# A nanobody interface with Cas2

The target was the bacterial CRISPR-associated endoribonuclease Cas2.

Target sequence: MRDLILNKYELMWMMVLFDLPVIEKKERKDATEFRKFLLDNGFSMVQYSIYTKLFSGKDACEKYYKMIHDNLPTKGKVDIITITDRQYGNIISYNAGEKRQKKQPEQFLLF

Starting nanobody, numbered sequentially along the chain: EVQLQASGGGFVQPGGSLRLSCAASGSTSPLALMGWFRQAPGKEREFVSAIKTVYRPRSYYADSVKGRFTISRDNSKNTVYLQMNSLRAEDTATYYCAPADLADSDDDYDYWGQGTQVTVSS

Co-folded model of the target and the binder:
């Protein structure tokens, strides 16, 4: 009985990172549609242009690779990174405001 | 839900300069991809410039403004600026700011706020 619970698929995170042009009206519409497509398919925004979704295994990821490929915008770059849940949990995050302000004096406050 | 309000417009002579500001209100604290658009009477709204501050950061400019306009962001104030130099009569328009990837959704009734009028005349 417990063997079914312990026989887990390795959980996977798919991260979709995109850099889409926004000068032309069609480009902006395509970018909006791609972002909406990701949201409608269960992705969540982590940061602008970075969307993630948790999957129950590699087979589920493969279905989504094909789906994303079939819905790519015509211009720009889309990168897809798949990592294990263990790798995702090992992400090291810093509060850039606290650390960068100590190491970047006011002359770097351009943005 | 987010409202963006453009300000800083005015009257200038050709060759003059203006700096526009875009302040965010509502839930969006980072202005990750903010754009400037303009609309002259009787014409369609057109893209002017945008700034992207995350994942492959960059600035975008319409060909008609490259070299004359500079977009920037002040992270401490959640404000995006458009520095407009060497202004020409054809820059006369109402200027709006908006999230650039949402600006031309299929919803033709997006409200971009009042905008700010820029008038360049001799």
């Amino acid at each position: 009985m417990r063997d079914l619970i312990l026989n887990k698929y390795e959980l996977m995170w798919m991260m979709v990172l995109f850099d889409l042009p926004v000068i032309e009206k069609k480009e902006r519409k395509d970018a909006t549609e791609f972002r909406k497509f990701l949201l409608d398919n269960g992705f969540s925004m982590v940061q602008y242009s970075i969307y993630t979704k948790l999957f129950s295994g590699k087979d589920a990821c493969e279905k989504y690779y094909k789906m994303i490929h079939d819905n790519l915008p015509t211009k720009g770059k889309v990168d897809i990174i798949t990592i294990t849940d263990r790798q995702y949990g090992n992400i090291i995050s810093y509060n850039a405001g606290e650390k960068r302000q100590k190491k970047q004096p006011e002359q770097f406050l351009l943005f | 839900e987010v409202q963006l309000q453009a300000s800083g417009g005015g009257f200038v002579q050709p060759g003059g300069s203006l700096r526009l500001s875009c302040a965010a209100s509502g839930s969006t604290s980072p202005l990750a991809l903010m754009g400037w658009f303009r609309q002259a009477p009787g014409k369609e709204r057109e893209f002017v410039s945008a700034i992207k501050t995350v994942y492959r950061p960059r600035s975008y400019y319409a060909d008609s403004v490259k070299g004359r306009f500079t977009i920037s962001r002040d992270n401490s104030k959640n404000t995006v600026y458009l520095q407009m130099n060497s202004l020409r009569a054809e820059d006369t328009a109402t200027y709006y700011c908006a999230p650039a990837d949402l600006a031309d959704s299929d919803d033709d009734y997006d409200y971009w706020g009042q905008g700010t009028q820029v008038t360049v005349s001799s």

Every structure and binding outcome described here was predicted by computation, and none was measured.

## The CDR2 and CDR3 loops

The first variant combined Y to K at position 55 in CDR2 with A to Q at position 100 in CDR3, leaving a weaker predicted binder. Neither it nor the starting design had a reliable pose, so contacts could not explain the difference. The start remained the incumbent.

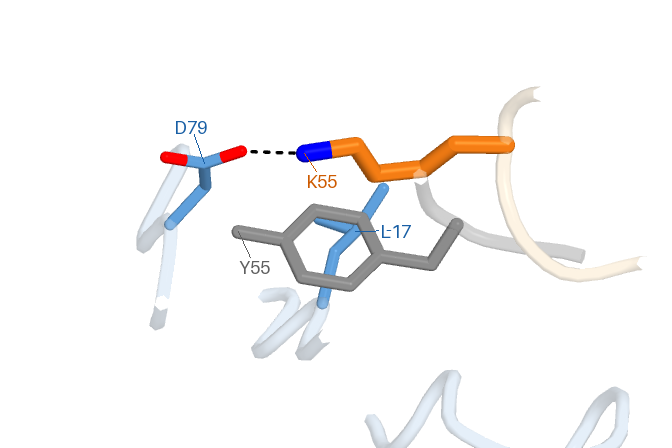
Y to K at position 55 near target L17 and D79, with the old binder laid onto the new pose, the old side chain gray, the new one orange and target residues blue. Each close-up shows one of several predicted models, with close polar atoms joined by dashes; the description keeps to bonds found in a majority of the models.

As a result of A to P at position 100 and A to W at position 103, predicted affinity was gained. A credible pose emerged, with P100 against target Y48 and W103 against target V22 and R28. Proline stiffens a loop and tryptophan offers a broad packing surface, and either may have helped anchor CDR3. This variant became the incumbent.

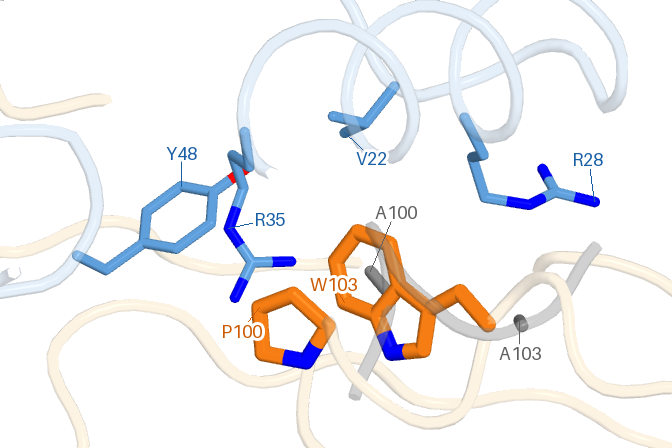
A to P at position 100 and A to W at position 103, with target V22, R28, R35 and Y48.

Computed for Y to F at position 55 with R to H at position 58 was much weaker binding. Y55 had packed against target L17 and F18 and hydrogen-bonded to target D79, while R58 had formed a salt bridge with target D19. Removing both the hydroxyl and a dependable positive charge plausibly explained why the pose became uncertain.

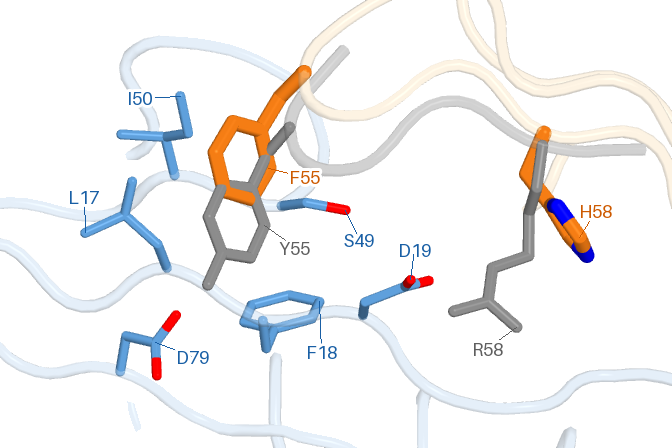
Y to F at position 55 and R to H at position 58, with target L17, F18, D19 and D79.

Swapping L to V at position 33 in CDR1 and P to A at position 100 left a far weaker binder in the prediction. Both original residues had rested on target Y48. No dependable pose remained, perhaps because the smaller replacements covered that ring poorly.

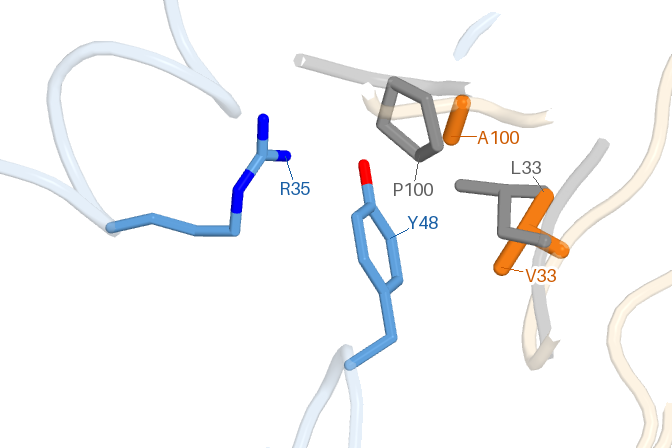
L to V at position 33 and P to A at position 100, with target R35 and Y48.

With Y to A at position 55 and P to S at position 100, much of the predicted affinity was lost. The model could no longer place the binder reliably. Alanine lacked the ring and hydroxyl that had engaged target L17, F18 and D79, and serine offered target Y48 little nonpolar surface.

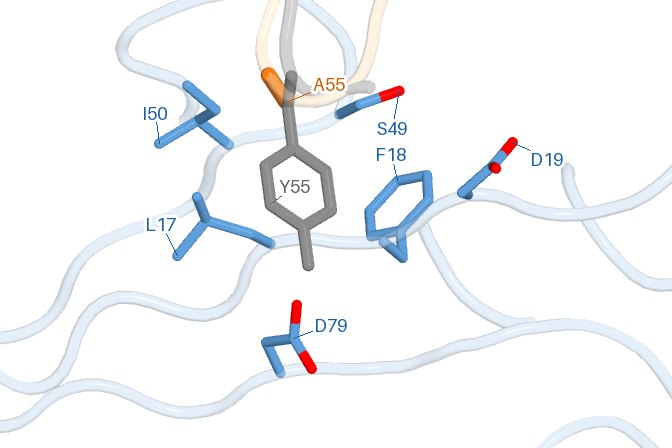
Y to A at position 55, with target L17, F18 and D79.

## Around target Q47, Y48 and S49

For K to Q at position 52 and V to D at position 54, both in CDR2, the computation gave tighter binding. Q52 made only glancing contacts, giving up the lysine's salt bridge to target D19 and hydrogen bond to the target F18 backbone. However, where V54 had merely touched target Q47, D54 also hydrogen-bonded to target S49 and the backbone of target Y48 and S49. Framework Y60 gained a hydrogen bond to the target L20 backbone. The new bonds probably outweighed the losses, and both swaps entered the incumbent.

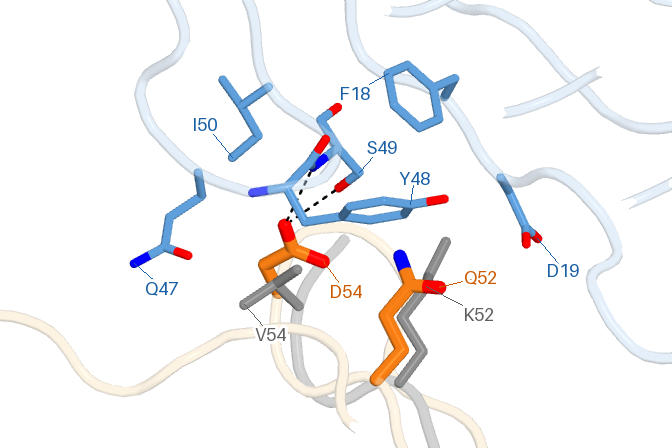
K to Q at position 52 and V to D at position 54, with target D19, Q47, Y48 and S49.

Changing G to R at position 26 and L to P at position 33 left the binder weaker, as modelled. Position 26 made no lasting contact either way, and P33 still met target Y48. The pose shifted, adding contacts with target D19, P21 and R28 but breaking the salt bridge from binder D101 to target R35, which may have been the greater cost.

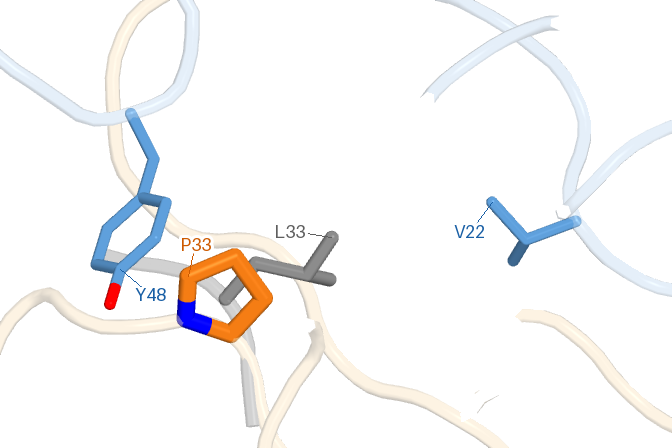
L to P at position 33, with target V22 and Y48.

Following L to R at position 33 and A to Y at position 50, predicted affinity fell sharply. L33 had lain against target Y48, and A50 had just grazed target V22. The variant had no trustworthy pose, suggesting that the added charge or bulk was hard to accommodate.

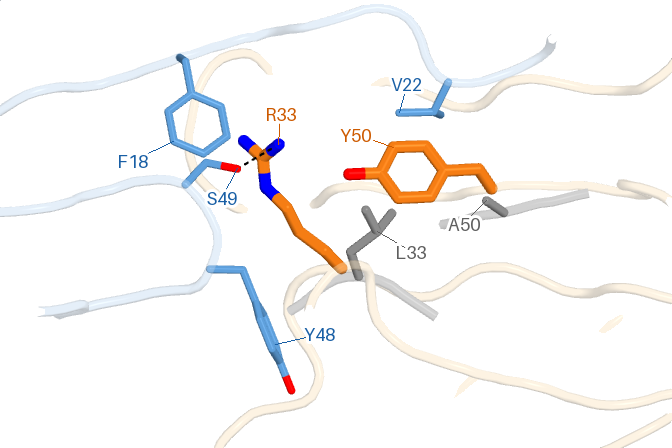
L to R at position 33 and A to Y at position 50, with target V22 and Y48.

Computed for S to F at position 29 with D to H at position 54 was weaker binding. F29 reached target M45 and Y48, where serine had made no stable contact, and contacts with target F18, V22 and K77 appeared elsewhere. These apparently did not compensate for H54 losing all the aspartate's contacts and binder D101 losing its salt bridge to target R35.

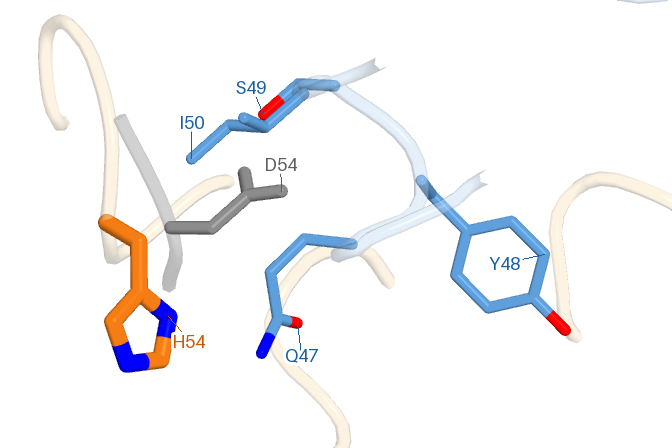
D to H at position 54, with target Q47, Y48 and S49.

Swapping L to V at position 33 and P to W at position 100 left a much weaker predicted binder. Both contacts with target Y48 were again altered, and again no convincing pose was found. Since V33 appeared in both variants, its effect could not be separated from that of losing the proline.

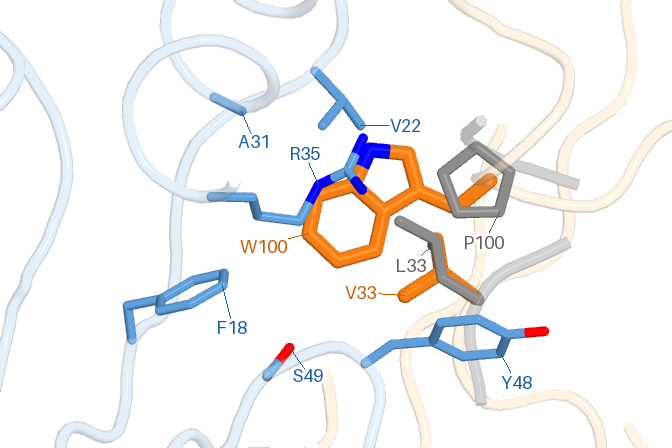
L to V at position 33 and P to W at position 100, with target R35 and Y48.

## The target's strands and helical flank

As a result of Q to K at position 52 and D to N at position 104, predicted affinity rose greatly. The restored lysine paired with target D19 and packed on target Y48, now alongside D54. Whereas D104 had leaned on target K29, N104 hydrogen-bonded to target T32. In CDR1, L31 gained packing with target M45, and the A32 backbone bonded to target Q47. The credit could not be divided between the swaps, and both passed into the new incumbent.

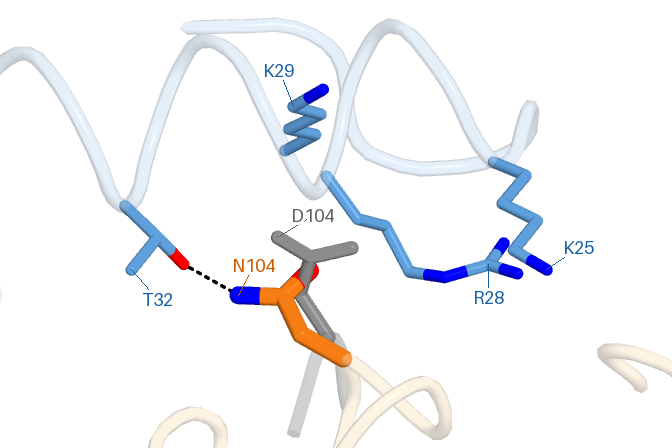
D to N at position 104, with target K29 and T32.

For K to Q at position 52 with Y to F at position 55, the model gave far weaker binding. Q52 lost the bridge to target D19. F55 still packed against target L17 and I50 but lost target F18 and, lacking a hydroxyl, the bond to target D79. Binder L31 and A32 also disengaged. Nonpolar packing alone seemed insufficient at this acidic patch.

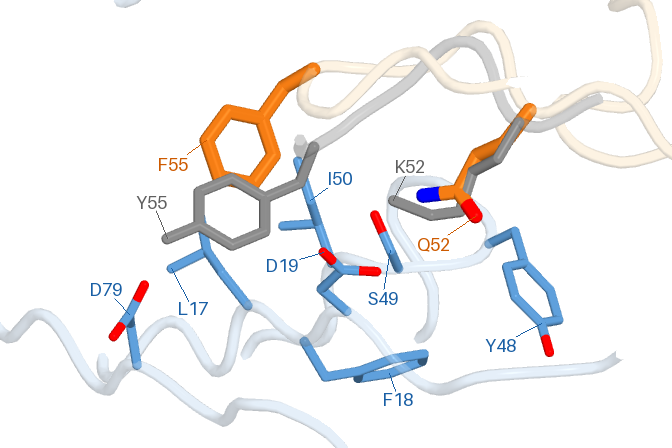
K to Q at position 52 and Y to F at position 55, with target L17, D19, I50 and D79.

Changing D to I at position 54 and W to E at position 103 left a far weaker binder by prediction. I54 packed against target Q47 and I50, but its side chain could not hydrogen-bond. E103 formed a salt bridge with target R28 while surrendering the tryptophan's contact with target V22. CDR1 lost its hold on target M45 and Q47, and the scattered new contacts apparently fell short of replacing those lost.

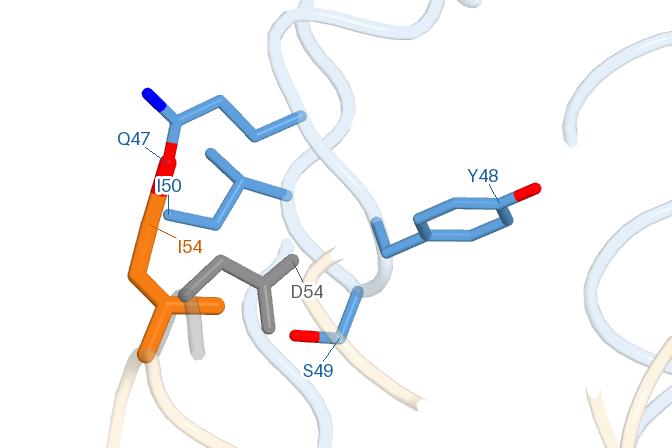
D to I at position 54, with target Q47, Y48, S49 and I50.

With D to A at position 54 and D to F at position 101, a large share of predicted affinity was lost. A54 retained only packing against target Q47, and F101 merely brushed target R35, the aspartate's former salt-bridge partner. New hydrogen bonds to target F18 and D19 came with further losses at target M45, Q47 and Y48. Both carboxylates had probably helped position their loops.

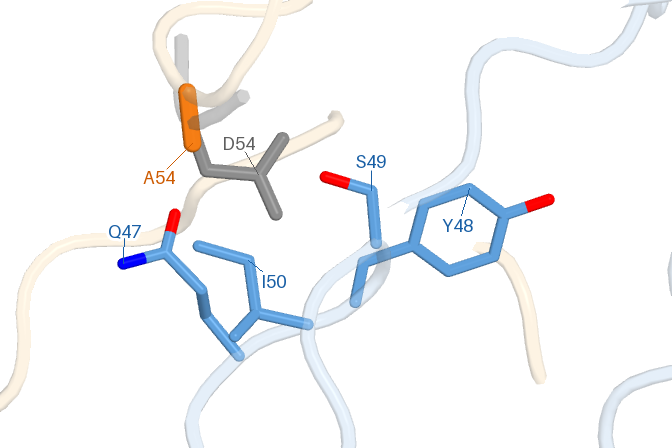
D to A at position 54, with target Q47, Y48 and S49.

Computed for K to N at position 52 with Y to I at position 55 was much weaker binding. The neutral N52 kept contact with target Y48 but not D19. In a shifted pose, I55 lay at target Q47, away from the tyrosine's site among target L17, F18, I50 and D79. Binder A32 and D54 also lost contacts, suggesting that the original pair had held CDR2 in register.

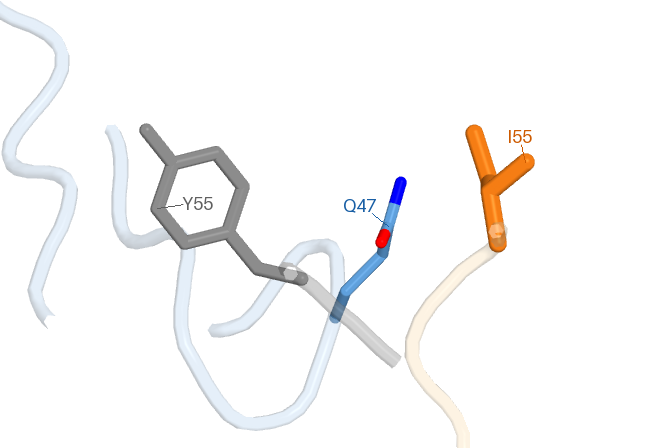
Y to I at position 55 near target Q47, with the old binder laid onto the new pose.

Swapping D to Y at position 54 and Y to R at position 55 left the modelled binder far weaker, with no reliable pose. Arginine might in principle have paired with target D79, but the swaps removed both the carboxylate that bonded to target Y48 and S49 and the ring that packed against target L17, F18 and I50.

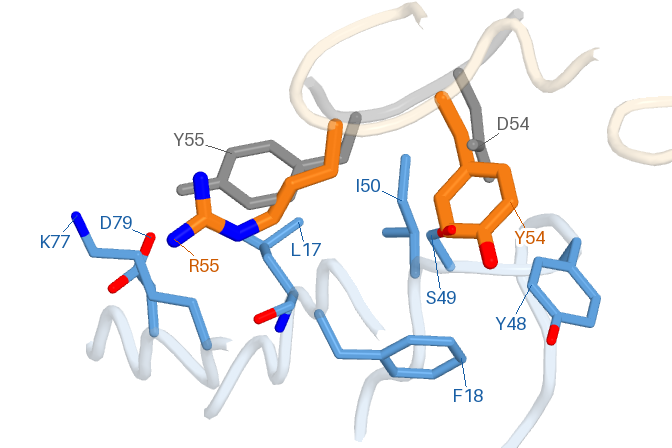
D to Y at position 54 and Y to R at position 55, laid onto the incumbent's pose, with target L17, Y48, S49 and D79.

Following R to W at position 56 and P to K at position 100, predicted affinity dropped steeply and the pose became indeterminate. R56 had touched target D19 and bridged to target D79, despite the nearby like charge of target K77. Tryptophan could not supply that bridge, and lysine was probably a poor substitute for the compact proline against target Y48.

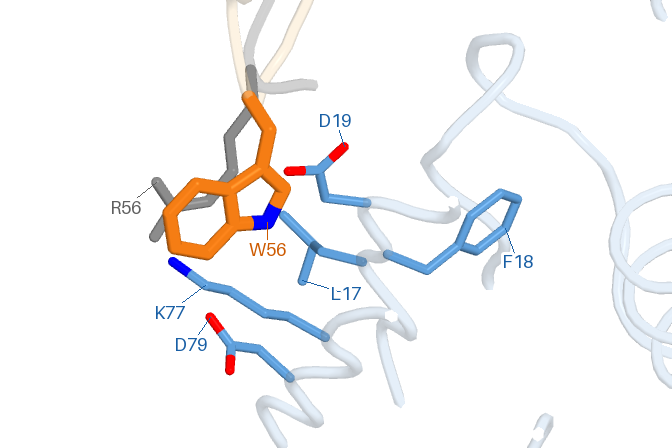
R to W at position 56, with target D19, K77 and D79.

For P to Y at position 30 with W to Y at position 103, the computation gave weaker binding. Y30 only skimmed target V46 and Q47, losing the proline's backbone hydrogen bond to the latter. The smaller ring of Y103 retained target R28 but not V22. Binder L31, A32 and P100 also lost contacts, suggesting that both loops sat less snugly.

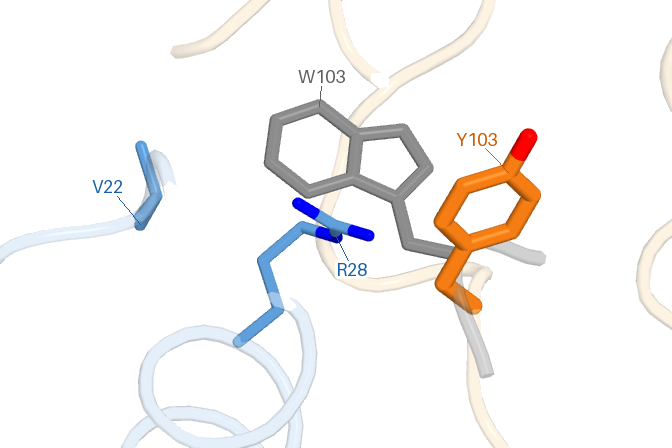
P to Y at position 30 and W to Y at position 103, with position 103 shown beside target V22 and R28.

## What the target favored

The best design carried D54, P100, W103 and N104, with K52 restored. It had a confidently modelled interface and was predicted to bind far better than the start.

Final sequence: EVQLQASGGGFVQPGGSLRLSCAASGSTSPLALMGWFRQAPGKEREFVSAIKTDYRPRSYYADSVKGRFTISRDNSKNTVYLQMNSLRAEDTATYYCAPPDLWNSDDDYDYWGQGTQVTVSS

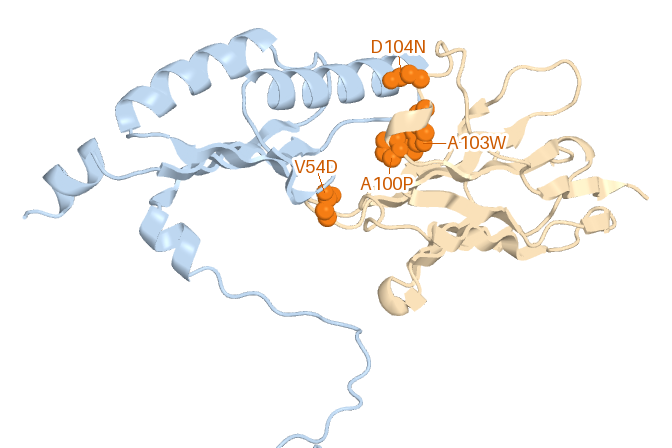
The final complex, with the target pale blue, the binder pale orange and side chains that differ from the start as orange spheres.

Because swaps came in pairs, the preferences of single positions remained inferences. In CDR2, the predictions favored positive side chains at 52, 56 and 58, facing target D19 and D79. They favored aspartate at 54 to accept hydrogen bonds from target Y48 and S49, and tyrosine at 55 to combine ring packing with a bond to target D79.

Around target Y48, they favored the nonpolar L33 and P100, with binder P30, L31 and A32 lying along target M45 and Q47. On the helical flank, they favored an acid at 101 for target R35, a broad tryptophan at 103 spanning target V22 and R28, and asparagine at 104 for target T32. Framework F37, F47 and Y60 added aromatic packing against target R28, I23 and V22.

The predictions argued against removing the CDR2 charges, replacing Y55 even with phenylalanine, disturbing the residues around target Y48, or trading the hydrogen bonds of D54 for packing alone.